Side-chain replacements in a minibinder against a Gordonia protein

Our target is a bacterial Ig-like domain-containing protein from Gordonia.

Here is the target sequence: MTAALAAGAGAVTIALAAPASATVDVPQATPGLGGKFATTCTYDIAVPVSGVGATNPVTLRDGSVTVGTVVPVAGKATFKWTPSTAGSHNLTAIQFRNPFSPSVKTLSNIPVSQGLNLGSLCLAL

And here is the starting minibinder: QEPLTGVDATAKKDGDKYIIDFTFEDGDTATLTAPISEFTDNIGTFTATVKDADDNEFISTIPIKKDDNDKFSLLGWQPNPDVIIN

Predicted complex (target, then binder):
């Protein structure tokens, strides 16, 4: 067992039936103009899912900030992501096959420029 | 809130605690040892910190219902959006 256990006023002991297989894969981000990501601009993020529990909700985070929680459709969870800060971002997908068995994958070190959102056009500066 | 499908719960008393064994359809099992006093109006809500194999920490909120026949069910859980990631 690889889980550290603390539960409210109780104690939890977990036994896994087999080594847990990942249910999520690395998030896939579609960049905008010039192959870039920019603040104030909104991007599609797709998280492929598979295996036992793959229909459970998927949470996407940008660092410590939650982007959303969605139920996958046709083998993927899809998110709208609007970064608020320039610099390096990490997008992490989390899915539990049951309350004690998390699956986690991260798209790391995404460069984000300061952006200018003009409505029909969103520019990386 | 509806009981979660795909999990069975069995329980026994041991002094001032319930010992509750969960069996999930994926074959995983979990045992919760919980003070009887934590159940208010037949519902106890527990928070577990779970680590994955890479030592990333996650929070799982576990609502448990005890019915009038001392049958236990795991209500629909949600991953906590404030998941701790290393």
């Amino acid at each position: 067992m690889t889980a550290a256990l603390a539960a409210g006023a109780g104690a939890v002991t977990i036994a896994l039936a087999a080594p847990a297989s990942a249910t999520v894969d690395v998030p896939q981000a579609t960049p905008g103009l010039g192959g870039k990501f920019a603040t104030t601009c909104t991007y599609d993020i797709a998280v492929p899912v598979s295996g036992v529990g793959a229909t459970n909700p998927v949470t996407l985070r940008d660092g410590s900030v939650t982007v959303g929680t969605v139920v996958p459709v046709a083998g993927k969870a899809t998110f709208k992501w609007t970064p608020s800060t320039a610099g390096s971002h990490n997008l992490t997908a989390i899915q539990f096959r049951n309350p004690f068995s998390p699956s986690v994958k991260t798209l790391s070190n995404i460069p984000v420029s300061q952006g200018l959102n003009l409505g029909s056009l969103c520019l990386a500066l | 809130q509806e009981p979660l499908t795909g999990v069975d719960a069995t329980a026994k008393k041991d002094g001032d605690k319930y010992i509750i064994d969960f069996t999930f359809e994926d074959g995983d099992t979990a045992t919760l040892t919980a003070p009887i006093s934590e159940f208010t109006d037949n519902i106890g809500t527990f928070t577990a910190t779970v680590k994955d194999a890479d030592d990333n920490e996650f929070i799982s909120t576990i609502p448990i219902k005890k019915d009038d026949n001392d049958k236990f069910s795991l209500l629909g859980w949600q991953p906590n959006p404030d998941v701790i990631i290393n």

Every statement about binding here comes from evaluating interfaces in predicted structures, so neither structures nor outcomes are measured.

We begin with L32M, in the binder's third strand, and computed binding stays about level. The leucine only grazes target A11 and V12, whereas the methionine settles against V12, and binder F22 picks up target F100. One greasy side chain seems to serve as well as the other. The starting design remains the incumbent, meaning our best design so far.

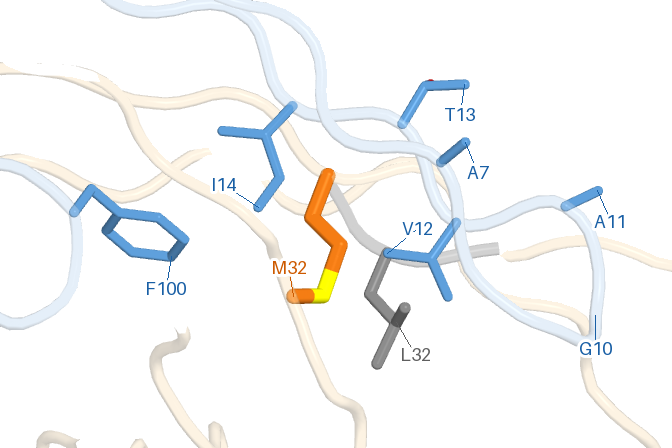
L32M near target A11, V12 and F100, with the old side chain in gray, the new one in orange and target residues in blue. Here and below, any dashes link polar atoms that lie close in one sampled model; some don't hold up in repeat predictions, and the text doesn't count them.

With K51N, in the fourth strand, computed binding hardly moves. The lysine brushes target T2, and the asparagine makes a backbone hydrogen bond to it, while binder L32 gains contact with target V12. A backbone bond needs no particular side chain, which may be why the choice matters little. We keep the lysine.

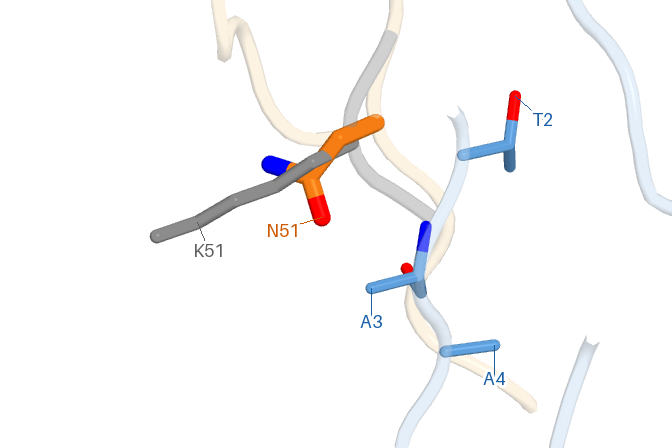
K51N beside target T2, A3 and A4.

Now take F58R, in the fifth strand. Computed binding goes down. The phenylalanine lies against a hydrophobic patch formed by target I94, F96, P102 and V104. With arginine, the binder can no longer be placed reliably, so we have no new contacts to read. Presumably a charged group is a poor cover for that oily surface.

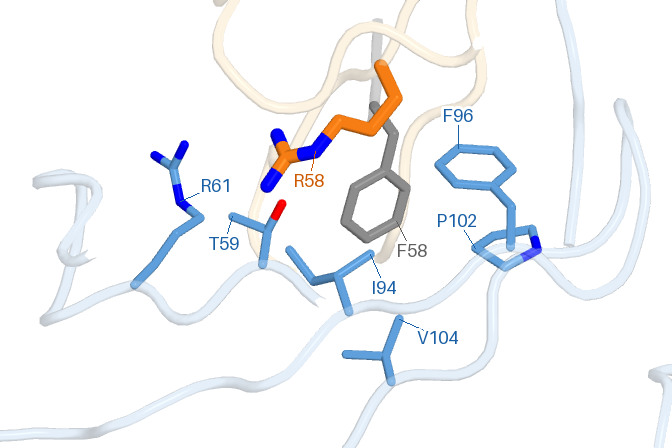
F58R with target I94, F96, P102 and V104.

The next step, D26F in a binder loop, sends computed binding down. The aspartate forms a salt bridge with target R97 and a hydrogen bond with N98. The variant's position on the target is uncertain, but a phenyl ring can supply neither interaction, and that is the likely cost.

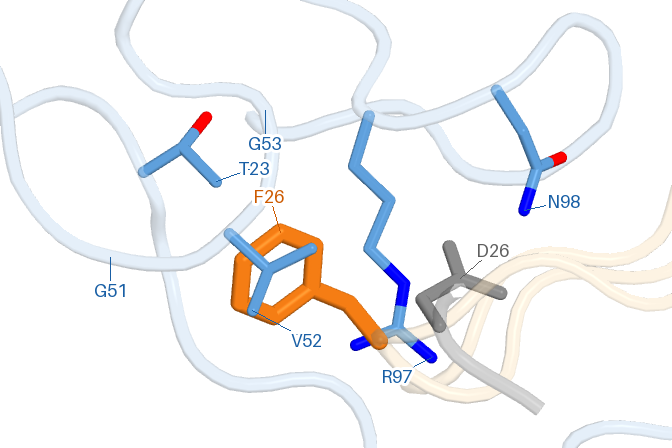
D26F overlaid on the earlier design's pose, near target V52, R97 and N98.

We return to the fifth strand for F58D, and computed binding goes down sharply. Again no trustworthy arrangement emerges. Both charges have now fared worse than the ring that covers target I94, F96, P102 and V104, suggesting that this patch needs a nonpolar partner. Aspartate may suffer more because it lacks even arginine's stretch of hydrocarbon.

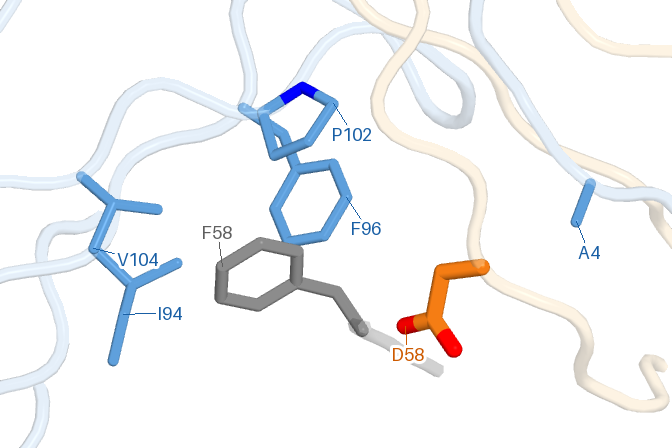
F58D superimposed on the earlier pose, with target I94, F96, P102 and V104.

T47N, in the fourth strand, leaves computed binding essentially unchanged. A glancing contact with target A6 and A7 becomes an equally faint one with G8. Elsewhere, binder F22 meets target F100 and binder A48 meets target V12, to no evident benefit. This position looks peripheral, and the starting design is still the incumbent.

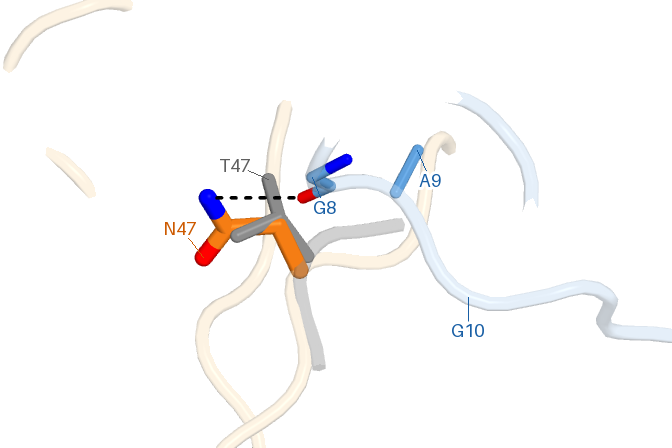
T47N alongside target G8, A9 and G10.

Next comes S60V, in the fifth strand, and computed binding goes up. The serine hydrogen-bonds to the backbone of target P99. Valine gives up that bond and rests against both F96 and P99. Binder L32 and V50 gain contacts with target V12 and A4 respectively, and binder T49 pairs its backbone with target L5, while binder L74 loses target P99. A plausible reading is that covering two nonpolar rings is worth more than the hydroxyl's bond. We carry S60V forward.

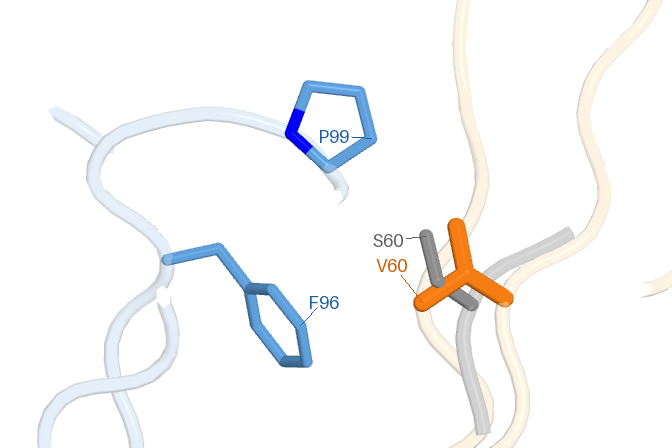
S60V with target F96 and P99.

This step combines A30H+I36K+A48V+P81L, and it takes computed binding up. In the third strand, histidine lies against target F100, as alanine did. Binder loop position 36 has no lasting contact before or after, and V48, in the fourth strand, merely skims target F100. In another loop, L81 retains the proline's contact with target T59 and its backbone hydrogen bond to R61.

The binder also shifts. Its F22, D52 and I62 gain contacts with target F100, P102 and P99 respectively, while hydrogen bonds from binder D26 to target N98 and from binder T29 to target A15 disappear. Closer packing around target P99 and F100 may explain the gain, but we cannot credit any single replacement. All four enter the incumbent.

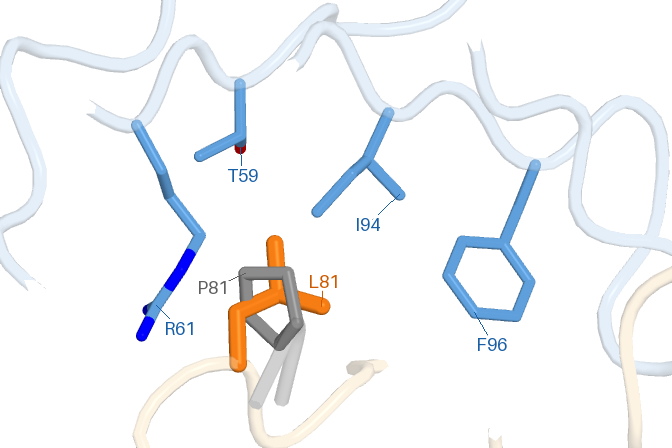
P81L near target T59, R61, I94 and F96.

What about H30W? Computed binding goes down. The tryptophan keeps the histidine's contact with target F100 and also reaches A3 and L5. But the binder moves, and although its E38 finds target A9, its F22 and D52 lose target F100 and V104. The larger ring may be gaining its own contacts at the expense of the surrounding fit, and histidine stays.

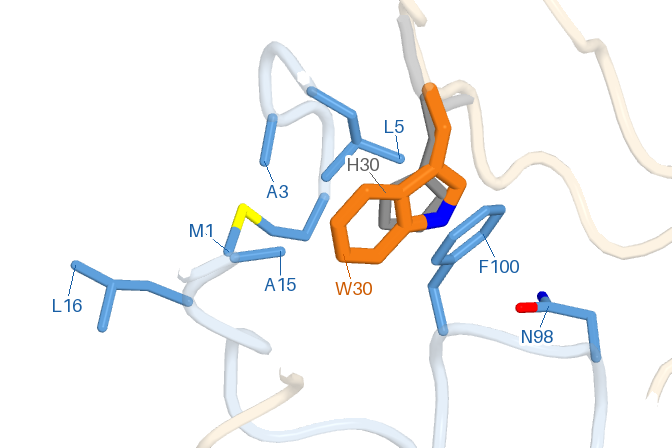
H30W near target A3, L5 and F100, with the old binder overlaid on the new pose.

With E25L+D26Q+V48W+V50W, computed binding goes a long way down. In the binder's loop, position 25 loses a faint contact with target P19, and Q26 touches target V52 in place of the salt bridge to R97. In the fourth strand, W48 presses on target F100 and P102, while position 50 moves from that pair to P102 and V104. The binder shifts, its D28 loses a hydrogen bond to target S101, and its V60 leaves target P99. Lost charge pairing and crowding are both plausible causes, and this step cannot separate them.

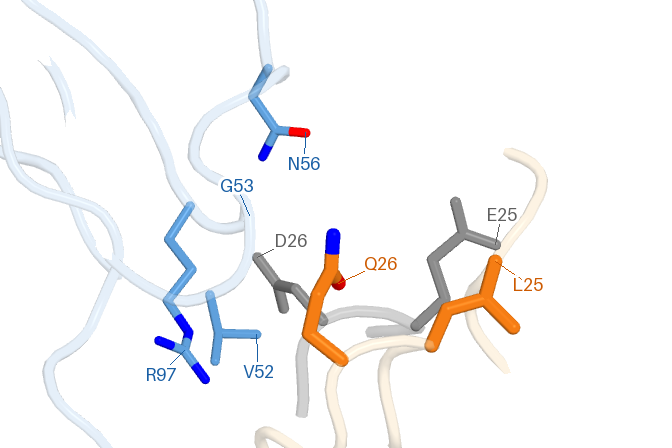
D26Q and E25L near target V52, N56 and R97, with the old binder superimposed on the new pose.

Now V60N, which drives computed binding steeply down. Where valine lies against target F96 and P99, asparagine keeps F96 and hydrogen-bonds to the P99 backbone, as serine did. The pose changes, and binder D52, W77 and I84 lose target P102, R97 and R61 respectively. Both polar residues make that hydrogen bond and both trail valine, so the site appears to prefer a compact nonpolar group.

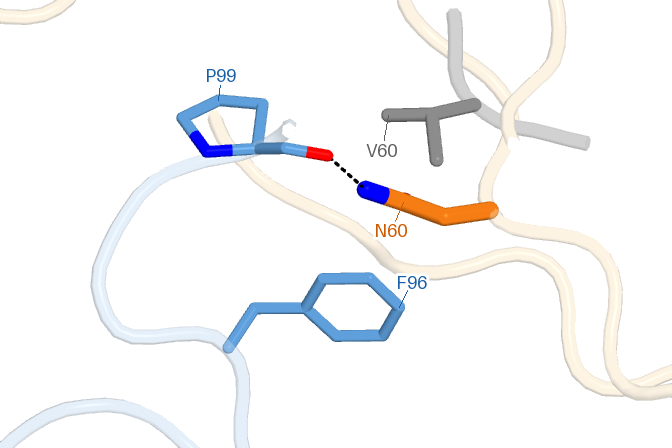
V60N beside target F96 and P99.

For V50Y, in the fourth strand, computed binding is far down. Valine sits against target F100 and P102. Tyrosine keeps both, adds F96, and hydrogen-bonds to the backbone of P99 and F100. Its own contacts therefore do not explain the result. However, binder D52 loses target P102 and V104, and binder W77 loses target R97, so the bulkier ring may disturb the fit around it.

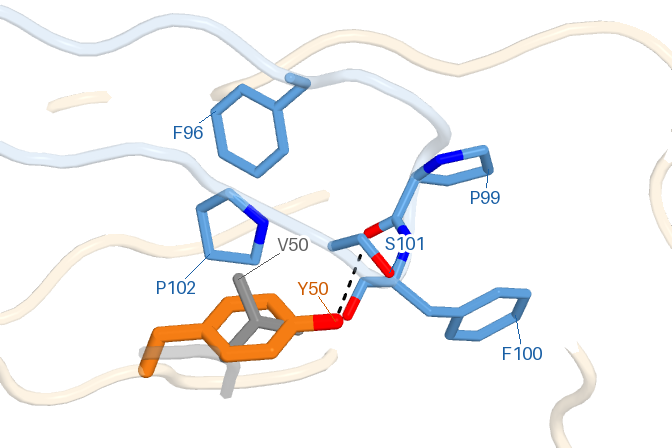
V50Y with target F96, P99, F100 and P102, the old binder placed on the new pose.

The combination H30L+F58W+W77N+I84V brings computed binding down heavily. In the incumbent, H30 touches target F100, F58 covers the hydrophobic patch, and loop residue I84 touches target R61. Binder W77, in the sixth strand, spans target N56 and F96 through P99. The variant has no dependable placement. Altering two broadly engaged aromatic residues could well be costly, but we cannot assign the blame from this step.

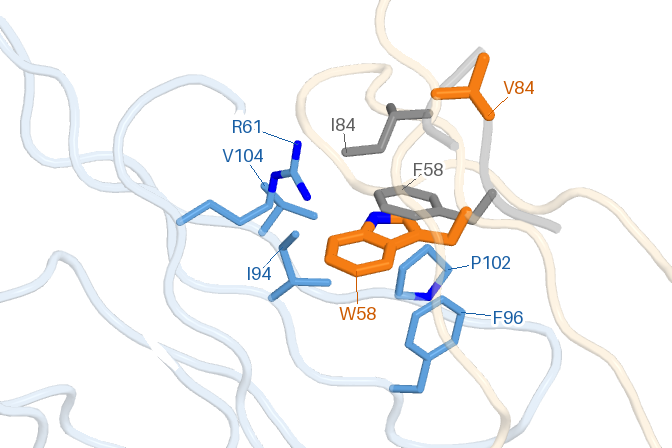
F58W and I84V overlaid on the earlier pose, with target R61, I94, F96, P102 and V104.

We turn to P63T, in the fifth strand, and computed binding goes up. Neither residue makes sustained contact with the target, so direct contacts offer no explanation. The binder resettles, with its V50 gaining target F96 while its D52, L74 and W77 lose target P102, P99 and R97 respectively. Threonine generally suits a strand better than proline, which lacks a backbone amide hydrogen, so the benefit may come through the binder's own fold. P63T joins the incumbent.

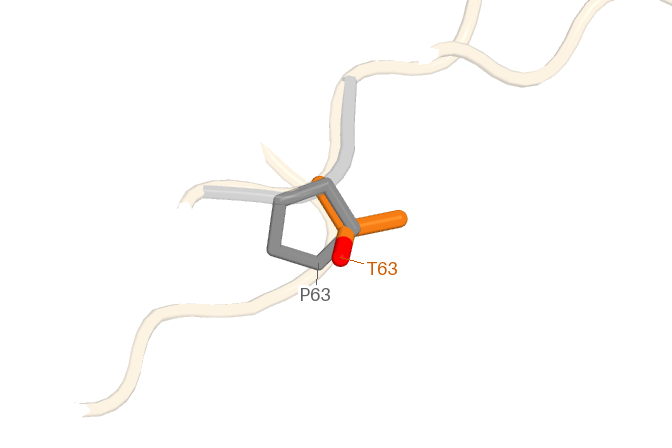
P63T with the old binder laid over the new pose and no target residue near enough to draw.

At the loop replacement L81K, computed binding goes down. In the incumbent, leucine rests against target T59 and I94. Lysine keeps only the backbone hydrogen bond to R61. As the pose shifts, binder H30 loses a hydrogen bond to target S101, and binder V50 and D52 lose target F96 and V104. A charged side chain seems less suited to this spot than a nonpolar one, so leucine stays.

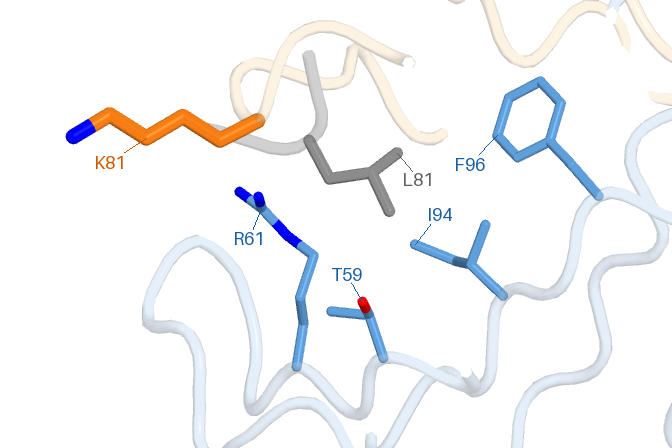
L81K with target T59, R61, I94 and F96.

Then W77V, in the sixth strand, and computed binding goes down by a wide margin. Tryptophan stretches across target F96, N98 and P99, whereas valine reaches only P99. In the shifted complex, binder V50 and F58 also lose target F96, and renewed contacts from binder D26 to target R97 and N98 do not compensate. The broad ring probably helps seat its neighbors as well as covering the target itself.

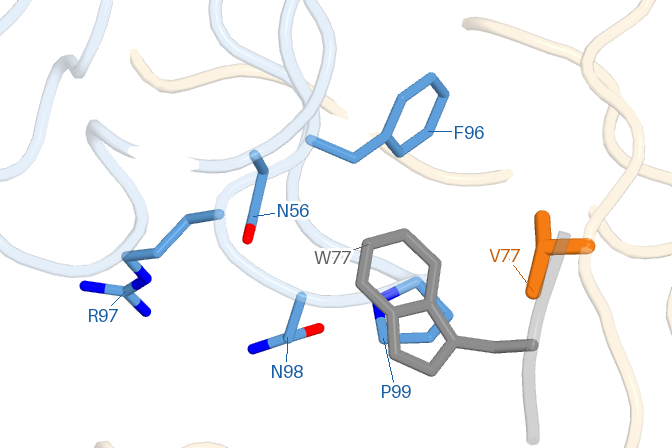
W77V near target F96, R97, N98 and P99.

The best design overall is therefore A30H+I36K+A48V+S60V+P63T+P81L. Its computed binding is far above that of the start, and its interface is predicted with moderate confidence.

Here is its sequence: QEPLTGVDATAKKDGDKYIIDFTFEDGDTHTLTAPKSEFTDNIGTFTVTVKDADDNEFIVTITIKKDDNDKFSLLGWQPNLDVIIN

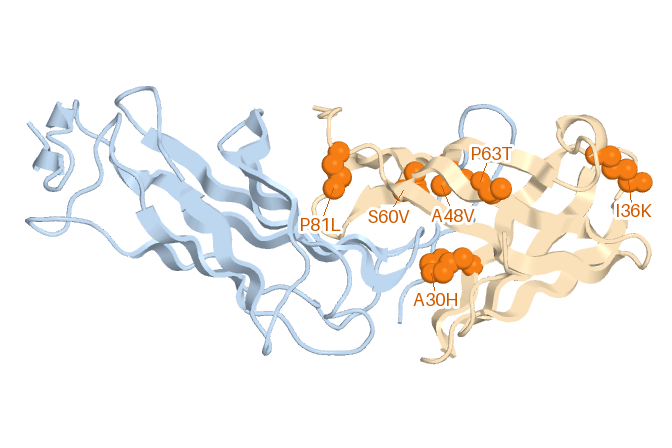
The whole final complex, with the target in pale blue, the binder in pale orange and side chains that differ from the start as orange spheres.

So what does this target want? The predictions favor a close-fitting hydrophobic surface against target I94, F96, P99, F100, P102 and V104. On the binder, that means aromatic rings at F58 and W77 and compact valines at 50 and 60, with F22, F24, I62 and P79 adding contacts that are not tested by replacement. Histidine is preferred to tryptophan at binder position 30, leucine to lysine at 81, and threonine to proline at 63, away from direct contact. Along the polar edge, binder D26 and D28 pair with target R97, and D28 also hydrogen-bonds to target N98 and S101.

The predictions argue against charge at binder position 58, polar groups at 60, large rings at 50, a small side chain at 77 and loss of the aspartate at 26. They also caution us that a side chain can gain contacts of its own while the interface as a whole fares worse.